The target is a COG4315 family predicted lipoprotein from Actinomycetes.

Target sequence: MKVSQTAVGQVLADQTGRTLYAFTKDKDKPAACDADCVAVWPVMAGKAAAGDGVTASLLGEAKESDSLTQVTYKGWPLYYYVGDSVPGDVNGTGIDTAWFPLSPDGSLLKTQP

Starting antibody Fv, with each chain numbered sequentially: VH: EVKLVESGGDLVKPGGSLKLSCAASGFTFSDYDMSWVRQTPDKRLEWVATILDDGSETYYPDSVKGRFTISRDNAKNTLYLQIDSLKSEDTAIYFCARRKLIFGLDYWGQGTSVTVSS VL: DIVMTQSPATLSVTPGDRVSLSCRASQTIEGHLHWYQQKSHESPRLLIKFSSMLASGIPSRFSGSGSGSDFTLSINSVEPEDVGVYYCQNDFNMLFTFGGGTKLEIK

Modelled complex:
């Protein structure tokens, strides 16, 4: 996991520069993103190491099933967005007023690009 | 067994008002955004309002903004549409529909008919 | 507003034909496009969600494709019960505009 510079500011990304998102409804109920939702917002599976600018103490894991573990940051489960094509894309920002990138401090970035 | 039942459609004069209702059952109503969609006599579909699951935000097209008010009562599992300053172009069948976020309107009611004529 | 344009307006086919219905958005909507079927005297029914995902209970002869601004609904072998009107719907940025519909008829 690393920090990328984007049109909405500094965001969390995977090691290829692919932006990571939080789903605000995840705080309200478990498994708010079902199989349809995951097809559009794939989970960041497995474990992540903190790169420069990432706070390692905020990294965690959520077990979604017997065979699936999702990376979390400041308690937020992390997702990709299928509408992002190249590193640094933030096209998922503000979708349904529920999907946002995370800043390195774990806050949600609600600024439109 | 998802069920949506609209009511309150009537024949009204231009400038009048109506309140439509939609009774929901068979699902947890407070987990879903809800929409109203109307079908005009030429069979065109037009979205007219959406309300978030908790009622915190509402959305309208410019064609009805200021005249239409969507609301919900999650304790009664009921969706409402207040229609003011009715115009002849508001003549349509009004459908209540459940919105599953970016995955569309997955359940529709049977509709209630509104006719605006002098 | 995003304008959704469907073509053709009417499509007359023979049972067993493979058919394609076109929907074009006036600007990119990425994959935020749904398809509905409305049979005579019925409410619309969701067929395809998010451009290509089959809705619950919909037969596998229906499929959707496309992204950006050009979308296609396909029926690989039309059956008589498929008669009706097919609507596409934009669901991008809380804008929910519908296309004008394509009427599917059996010859």
């Amino acid at each position: 996991m690393k920090v990328s510079q984007t049109a909405v500011g500094q965001v969390l990304a995977d090691q290829t520069g692919r932006t990571l998102y939080a789903f605000t409804k995840d705080k309200d109920k478990p498994a708010a993103c079902d199989a349809d939702c995951v097809a559009v917002w794939p989970v960041m599976a497995g474990k992540a190491a903190a790169g420069d600018g990432v706070t390692a103490s905020l990294l965690g894991e959520a077990k979604e099933s017997d065979s699936l573990t999702q990376v979390t940051y400041k308690g937020w489960p992390l997702y990709y967005y299928v509408g992002d094509s190249v590193p640094g894309d933030v096209n998922g920002t503000g979708i349904d007023t529920a999907w946002f990138p995370l800043s390195p401090d774990g806050s949600l970035l609600k600024t439109q690009p | 067994e998802v069920k949506l039942v609209e009511s309150g459609g009537d024949l009204v004069k231009p400038g009048g008002s109506l309140k439509l209702s939609c009774a929901a059952s068979g699902f947890t109503f407070s987990d879903y955004d809800m929409s109203w969609v109307r079908q005009t006599p030429d069979k065109r579909l037009e979205w007219v309002a959406t309300i978030l699951d908790d009622g915190s935000e509402t959305y309208y097209p410019d064609s009805v903004k200021g005249r239409f008010t969507i609301s919900r009562d999650n304790a009664k599992n009921t969706l409402y549409l207040q229609i003011d300053s009715l115009k002849s172009e508001d003549t349509a069948i009004y459908f209540c529909a459940r919105r599953k976020l970016i995955f569309g309107l997955d359940y529709w009611g049977q509709g209630t008919s509104v006719t605006v004529s002098s | 507003d995003i304008v959704m344009t469907q073509s053709p307006a009417t499509l007359s086919v023979t049972p067993g034909d493979r058919v394609s219905l076109s929907c074009r958005a006036s600007q990119t909507i990425e994959g935020h496009l749904h398809w509905y079927q409305q049979k005579s005297h019925e409410s619309p029914r969701l067929l395809i969600k998010f451009s290509s995902m089959l809705a619950s209970g919909i037969p596998s002869r229906f499929s959707g494709s496309g992204s950006g601004s050009d979308f296609t609904l396909s029926i690989n072998s039309v059956e008589p019960e498929d008669v009706g009107v097919y609507y596409c719907q934009n669901d991008f940025n809380m804008l929910f505009t519908f296309g004008g519909g394509t009427k599917l008829e059996i010859k």

None of these binders has been made or tested, so all structures and outcomes are computed predictions.

The first design makes the substitution light-chain E30F in CDR-L1 and ranks far higher than the start. The glutamate hydrogen-bonds to target Y81, whereas the phenylalanine lies against target G83 and N91. Packing also appears nearby, with light-chain H32, F92 and M94 meeting target Y81, I95 and D96 respectively. A flat ring seems to suit this loop surface and help the light chain settle against it. This design becomes the baseline.

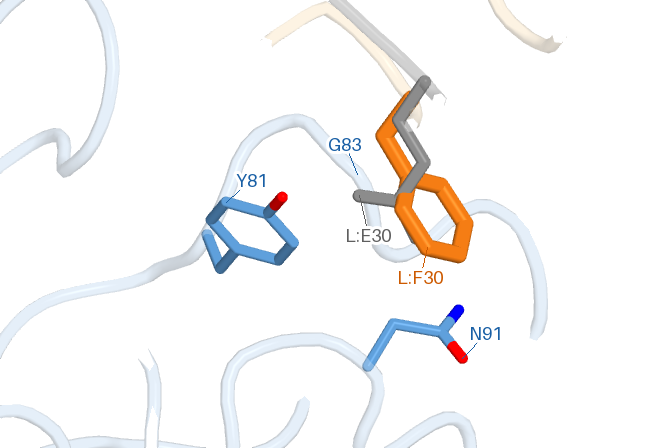
Light-chain E30F beside target Y81, G83 and N91, with the old side chain gray, the new one orange and target residues blue. Only one of the repeated predictions is pictured each time, with dashes for its possible hydrogen bonds; some don't hold up in repeat predictions, and the text doesn't count them.

Heavy-chain K100F, L101N and I102N, made together in CDR-H3, leave predicted binding about the same. F100 rests against target D34 in place of salt bridges to D34 and D36. N101 trades packing with target F23, K25 and D96 for a hydrogen bond to the A32 backbone. N102 still touches target D96, but loses the backbone hydrogen bond there and the contact with V40. Gains and losses may cancel, and the baseline stays.

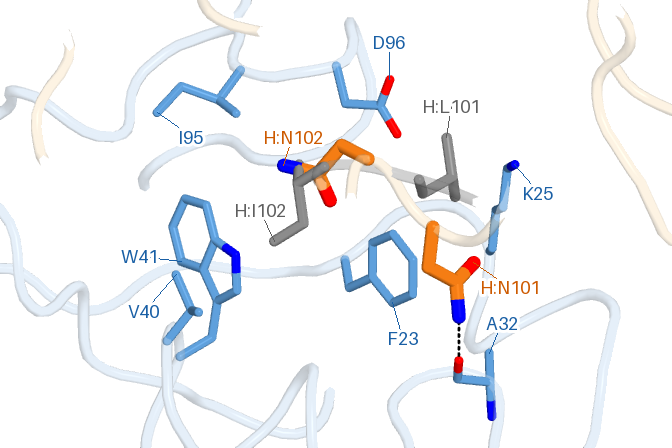
Heavy-chain L101N and I102N among target F23, K25, A32, V40 and D96.

With heavy-chain Y59V in CDR-H2, the design ranks level with the baseline and is not kept. The tyrosine only grazes target T97 and the valine has no steady partner, so little appears to be at stake.

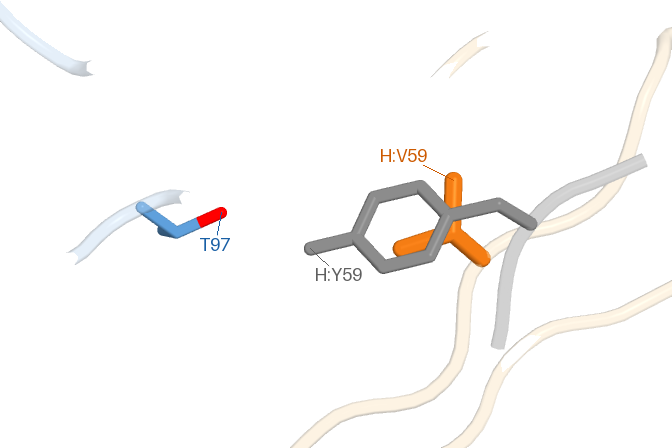
Heavy-chain Y59V near target T97.

Heavy-chain R99P in CDR-H3 weakens predicted binding. Proline cannot replace the arginine's salt bridge to target D96, and heavy-chain L101 also loses touch with target K25. A new salt bridge from heavy-chain D33 to that lysine apparently does not cover the loss.

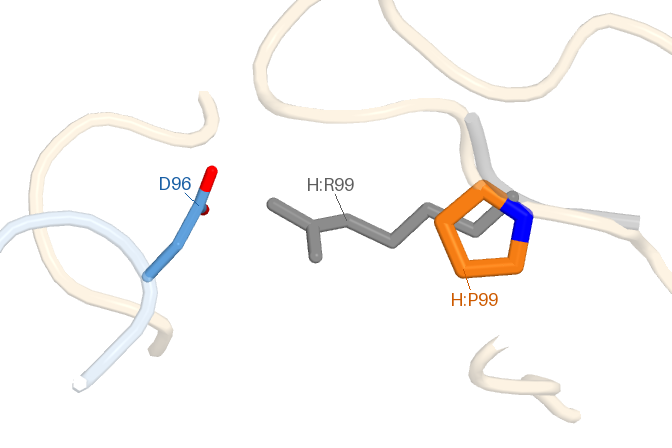
Heavy-chain R99P and target D96.

Light-chain H32F in CDR-L1 ranks far lower than the baseline. Both rings pack against target Y81 and I95, but only histidine can hydrogen-bond to the tyrosine. Light-chain F30, F50 and F92 also lose their respective contacts with target G83, V82 and I95, which suggests that the smaller, polar ring helps position the whole patch.

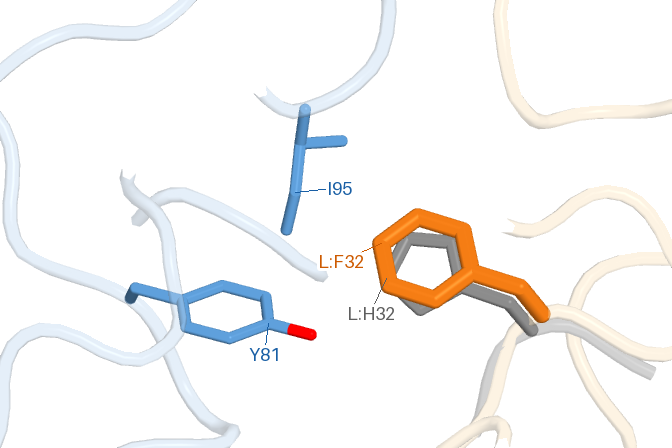
Light-chain H32F with target Y81 and I95.

The next design combines light-chain F30V, F50L and F92D, and predicted binding is much weaker. The three rings cover target G83, N91, V40, V82 and I95 between them. In their place, V30 just brushes target Y81, L50 hardly reaches target V40, and D92 finds no lasting contact. Light-chain H32 loses its hold on target Y81 too. Loss of aromatic surface is a likely cause, though no single substitution can be blamed.

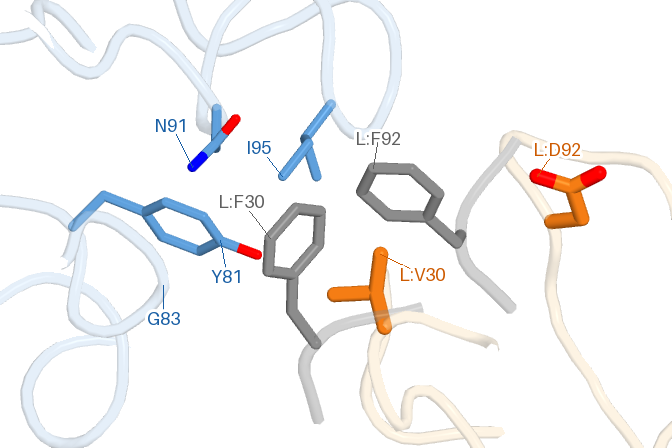
Light-chain F30V and F92D around target Y81, G83, N91 and I95.

Light-chain F50Y in CDR-L2 makes little difference to the ranking and is not carried forward. Tyrosine keeps the packing against target V40 while giving up V82, so a ring on V40 may be what matters most here.

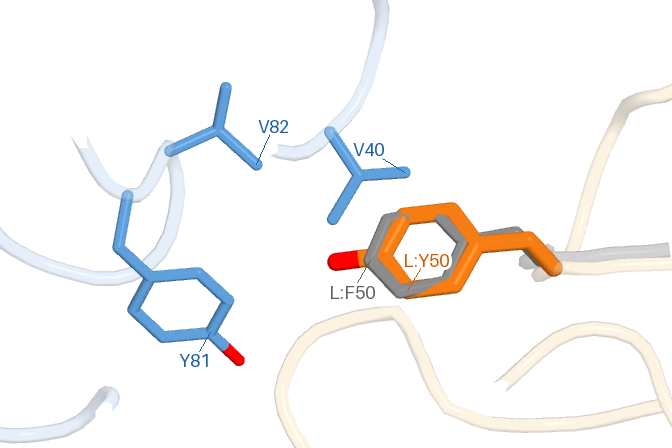
Light-chain F50Y beside target V40, Y81 and V82.

For heavy-chain R99V, predicted binding is weaker than the baseline's. The short, neutral valine loses the salt bridge to target D96, and the one from heavy-chain K100 to target D36 goes as well. Heavy-chain D33 again pairs with target K25. Since valine and proline both fall short, the missing arginine is a likelier explanation than proline's backbone constraint alone.

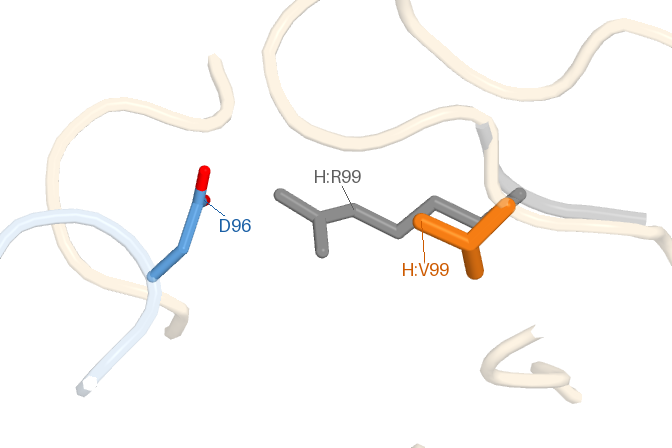
Heavy-chain R99V and target D96.

Heavy-chain E57M in CDR-H2 ranks about the same, leaving the baseline in place. Glutamate makes only a glancing contact with target T97 and methionine makes no consistent one, as might be expected at the rim of an interface.

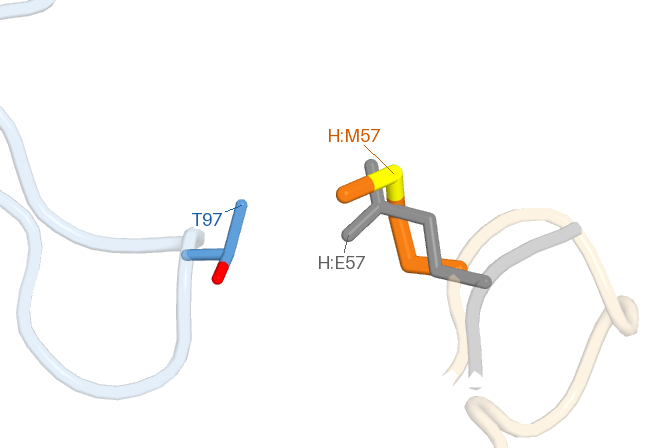
Heavy-chain E57M near target T97.

Heavy-chain I102P strengthens predicted binding. Isoleucine packs against target V40 and makes a backbone hydrogen bond to D96, while proline sits against target C37. Elsewhere, heavy-chain D33 gains a salt bridge to target K25 and heavy-chain K100 loses its bridge to target D36. These exchanges do not clearly explain the gain, but the compact, rigid proline may hold CDR-H3 in a suitable shape. It joins light-chain E30F in the baseline.

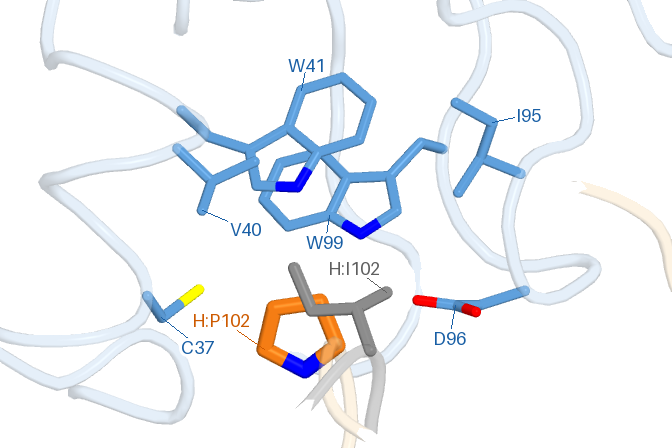
Heavy-chain I102P among target C37, V40, W41 and D96.

Combining heavy-chain P102R with light-chain F92Y and M94L gives a design that ranks far lower. In the baseline, these positions meet target C37, I95 and D96 respectively. The new complex cannot be modelled with confidence, so there are no reliable contacts to show which substitution does the damage.

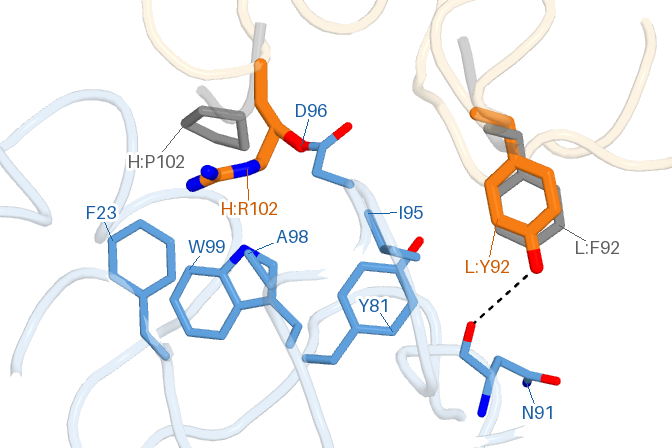
Heavy-chain P102R and light-chain F92Y with target F23, Y81, I95 and D96.

The framework substitution light-chain K49A ranks lower than the baseline. It removes a salt bridge to D36 on a target helix, and heavy-chain F103 comes away from target C37. Heavy-chain K100 picks up the same aspartate and heavy-chain P102 reaches target V40, but this seems insufficient. Residues outside the CDRs can belong to the interface too.

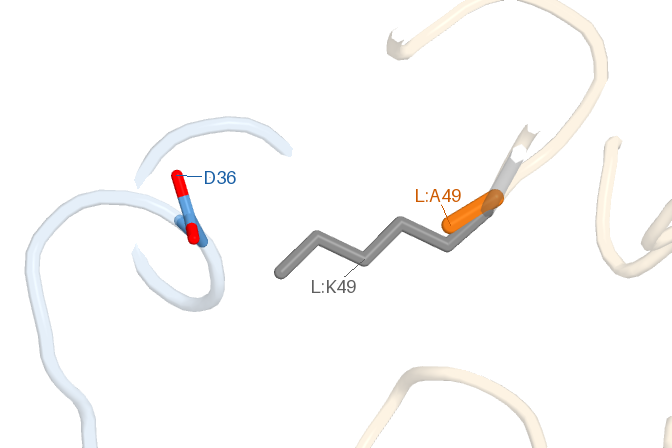
Light-chain K49A and target D36.

Heavy-chain R99H makes predicted binding much weaker. Histidine is shorter than arginine and mostly uncharged at neutral pH, and it fails to keep the salt bridge to target D96. Heavy-chain L101 and P102 also lose contact with target K25 and C37 respectively. Like proline and valine, it points to a need for both reach and positive charge.

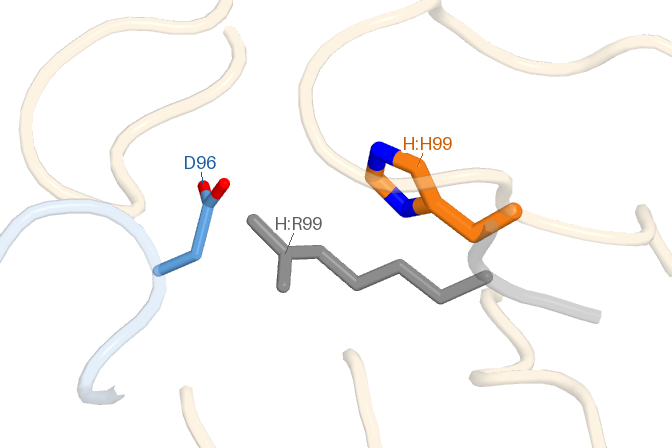
Heavy-chain R99H and target D96.

A design carrying heavy-chain D33F with light-chain L54R and D91N ranks higher. In CDR-H1, F33 packs against target K25 where the aspartate formed a salt bridge. Light-chain N91 removes a negative charge from beside target D96, plausibly easing repulsion, while light-chain position 54 has no steady target contact before or after. Heavy-chain P102 gains target V40, although heavy-chain Y59 and L101 lose target T97 and K25 respectively. The credit cannot be divided, and all three substitutions enter the baseline.

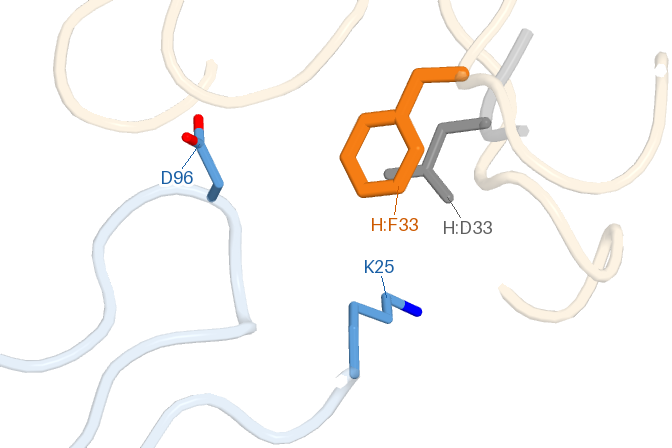
Heavy-chain D33F with target K25 and D96.

With heavy-chain P102F, predicted binding is weaker. Proline now nestles against target C37 and V40, whereas phenylalanine leaves both and lies against D96. The large ring may fit poorly beside the helix, and the loop may also miss proline's rigidity.

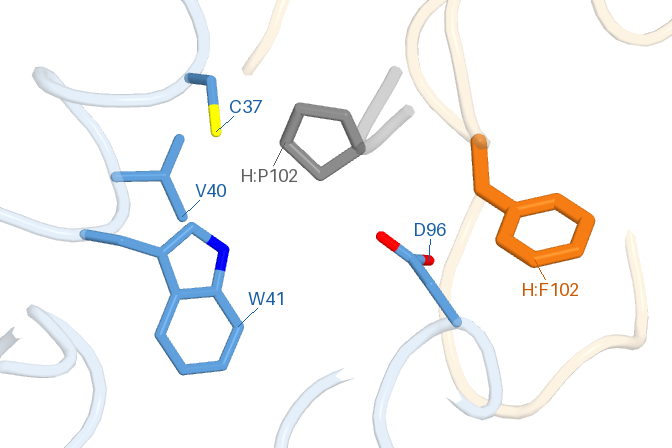
Heavy-chain P102F among target C37, V40, W41 and D96.

Heavy-chain F103Y drops the design far below the baseline. Tyrosine retains the packing with target D36 and C37 and adds a hydrogen bond to the C37 backbone, but loses V40. Accommodating the hydroxyl may shift the ring off that hydrophobic contact, a reminder that an extra hydrogen bond need not be a net gain.

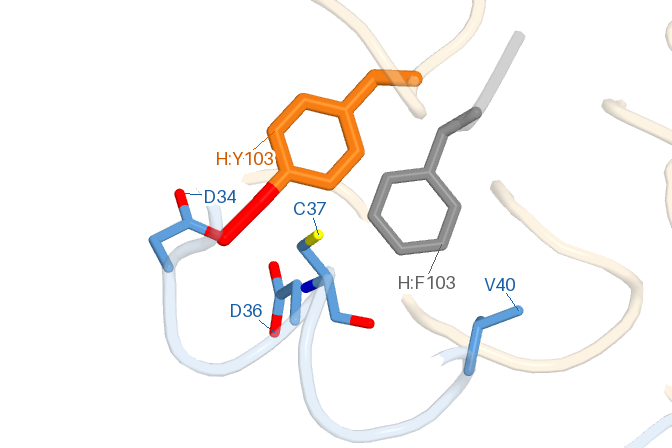
Heavy-chain F103Y beside target D34, D36, C37 and V40.

Light-chain F30Y leaves predicted binding essentially unchanged and is not adopted. The ring still covers target G83 and N91, and now hydrogen-bonds to N91 as well. The aromatic packing common to both residues appears to be the useful feature.

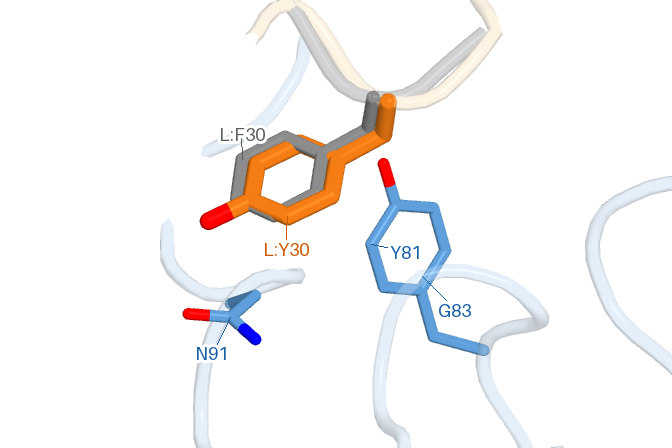
Light-chain F30Y beside target Y81, G83 and N91.

The best design overall carries heavy-chain D33F and I102P with light-chain E30F, L54R and D91N. It ranks far higher than the start, and its interface is predicted with confidence.

Final sequence: VH: EVKLVESGGDLVKPGGSLKLSCAASGFTFSDYFMSWVRQTPDKRLEWVATILDDGSETYYPDSVKGRFTISRDNAKNTLYLQIDSLKSEDTAIYFCARRKLPFGLDYWGQGTSVTVSS VL: DIVMTQSPATLSVTPGDRVSLSCRASQTIFGHLHWYQQKSHESPRLLIKFSSMRASGIPSRFSGSGSGSDFTLSINSVEPEDVGVYYCQNNFNMLFTFGGGTKLEIK

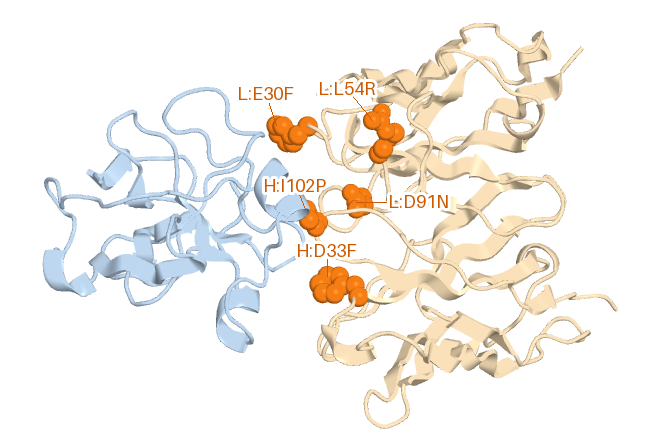
The whole final complex, with the target pale blue, the binder pale orange and side chains that differ from the start as orange spheres.

The predictions favor long, positive side chains facing the target's aspartates, especially heavy-chain R99 opposite D96 and light-chain K49 opposite D36. Against the target helix at C37 and V40, they favor proline at heavy-chain 102 and phenylalanine at heavy-chain 103, with either phenylalanine or tyrosine at light-chain 50. On the target loops around Y81, G83, N91 and I95, they favor one of those same two rings at light-chain 30 and a hydrogen-bonding histidine at light-chain 32. Phenylalanine at heavy-chain 33 and light-chain 92, and a neutral residue at light-chain 91, also look suitable, though that evidence comes only from combined substitutions.

The predictions argue against removing those two salt bridges, stripping the light-chain aromatic patch, putting a bulky residue at heavy-chain 102 or adding a hydroxyl at heavy-chain 103. The substitutions tried at heavy-chain 57 and 59, near target T97, have little effect on predicted binding.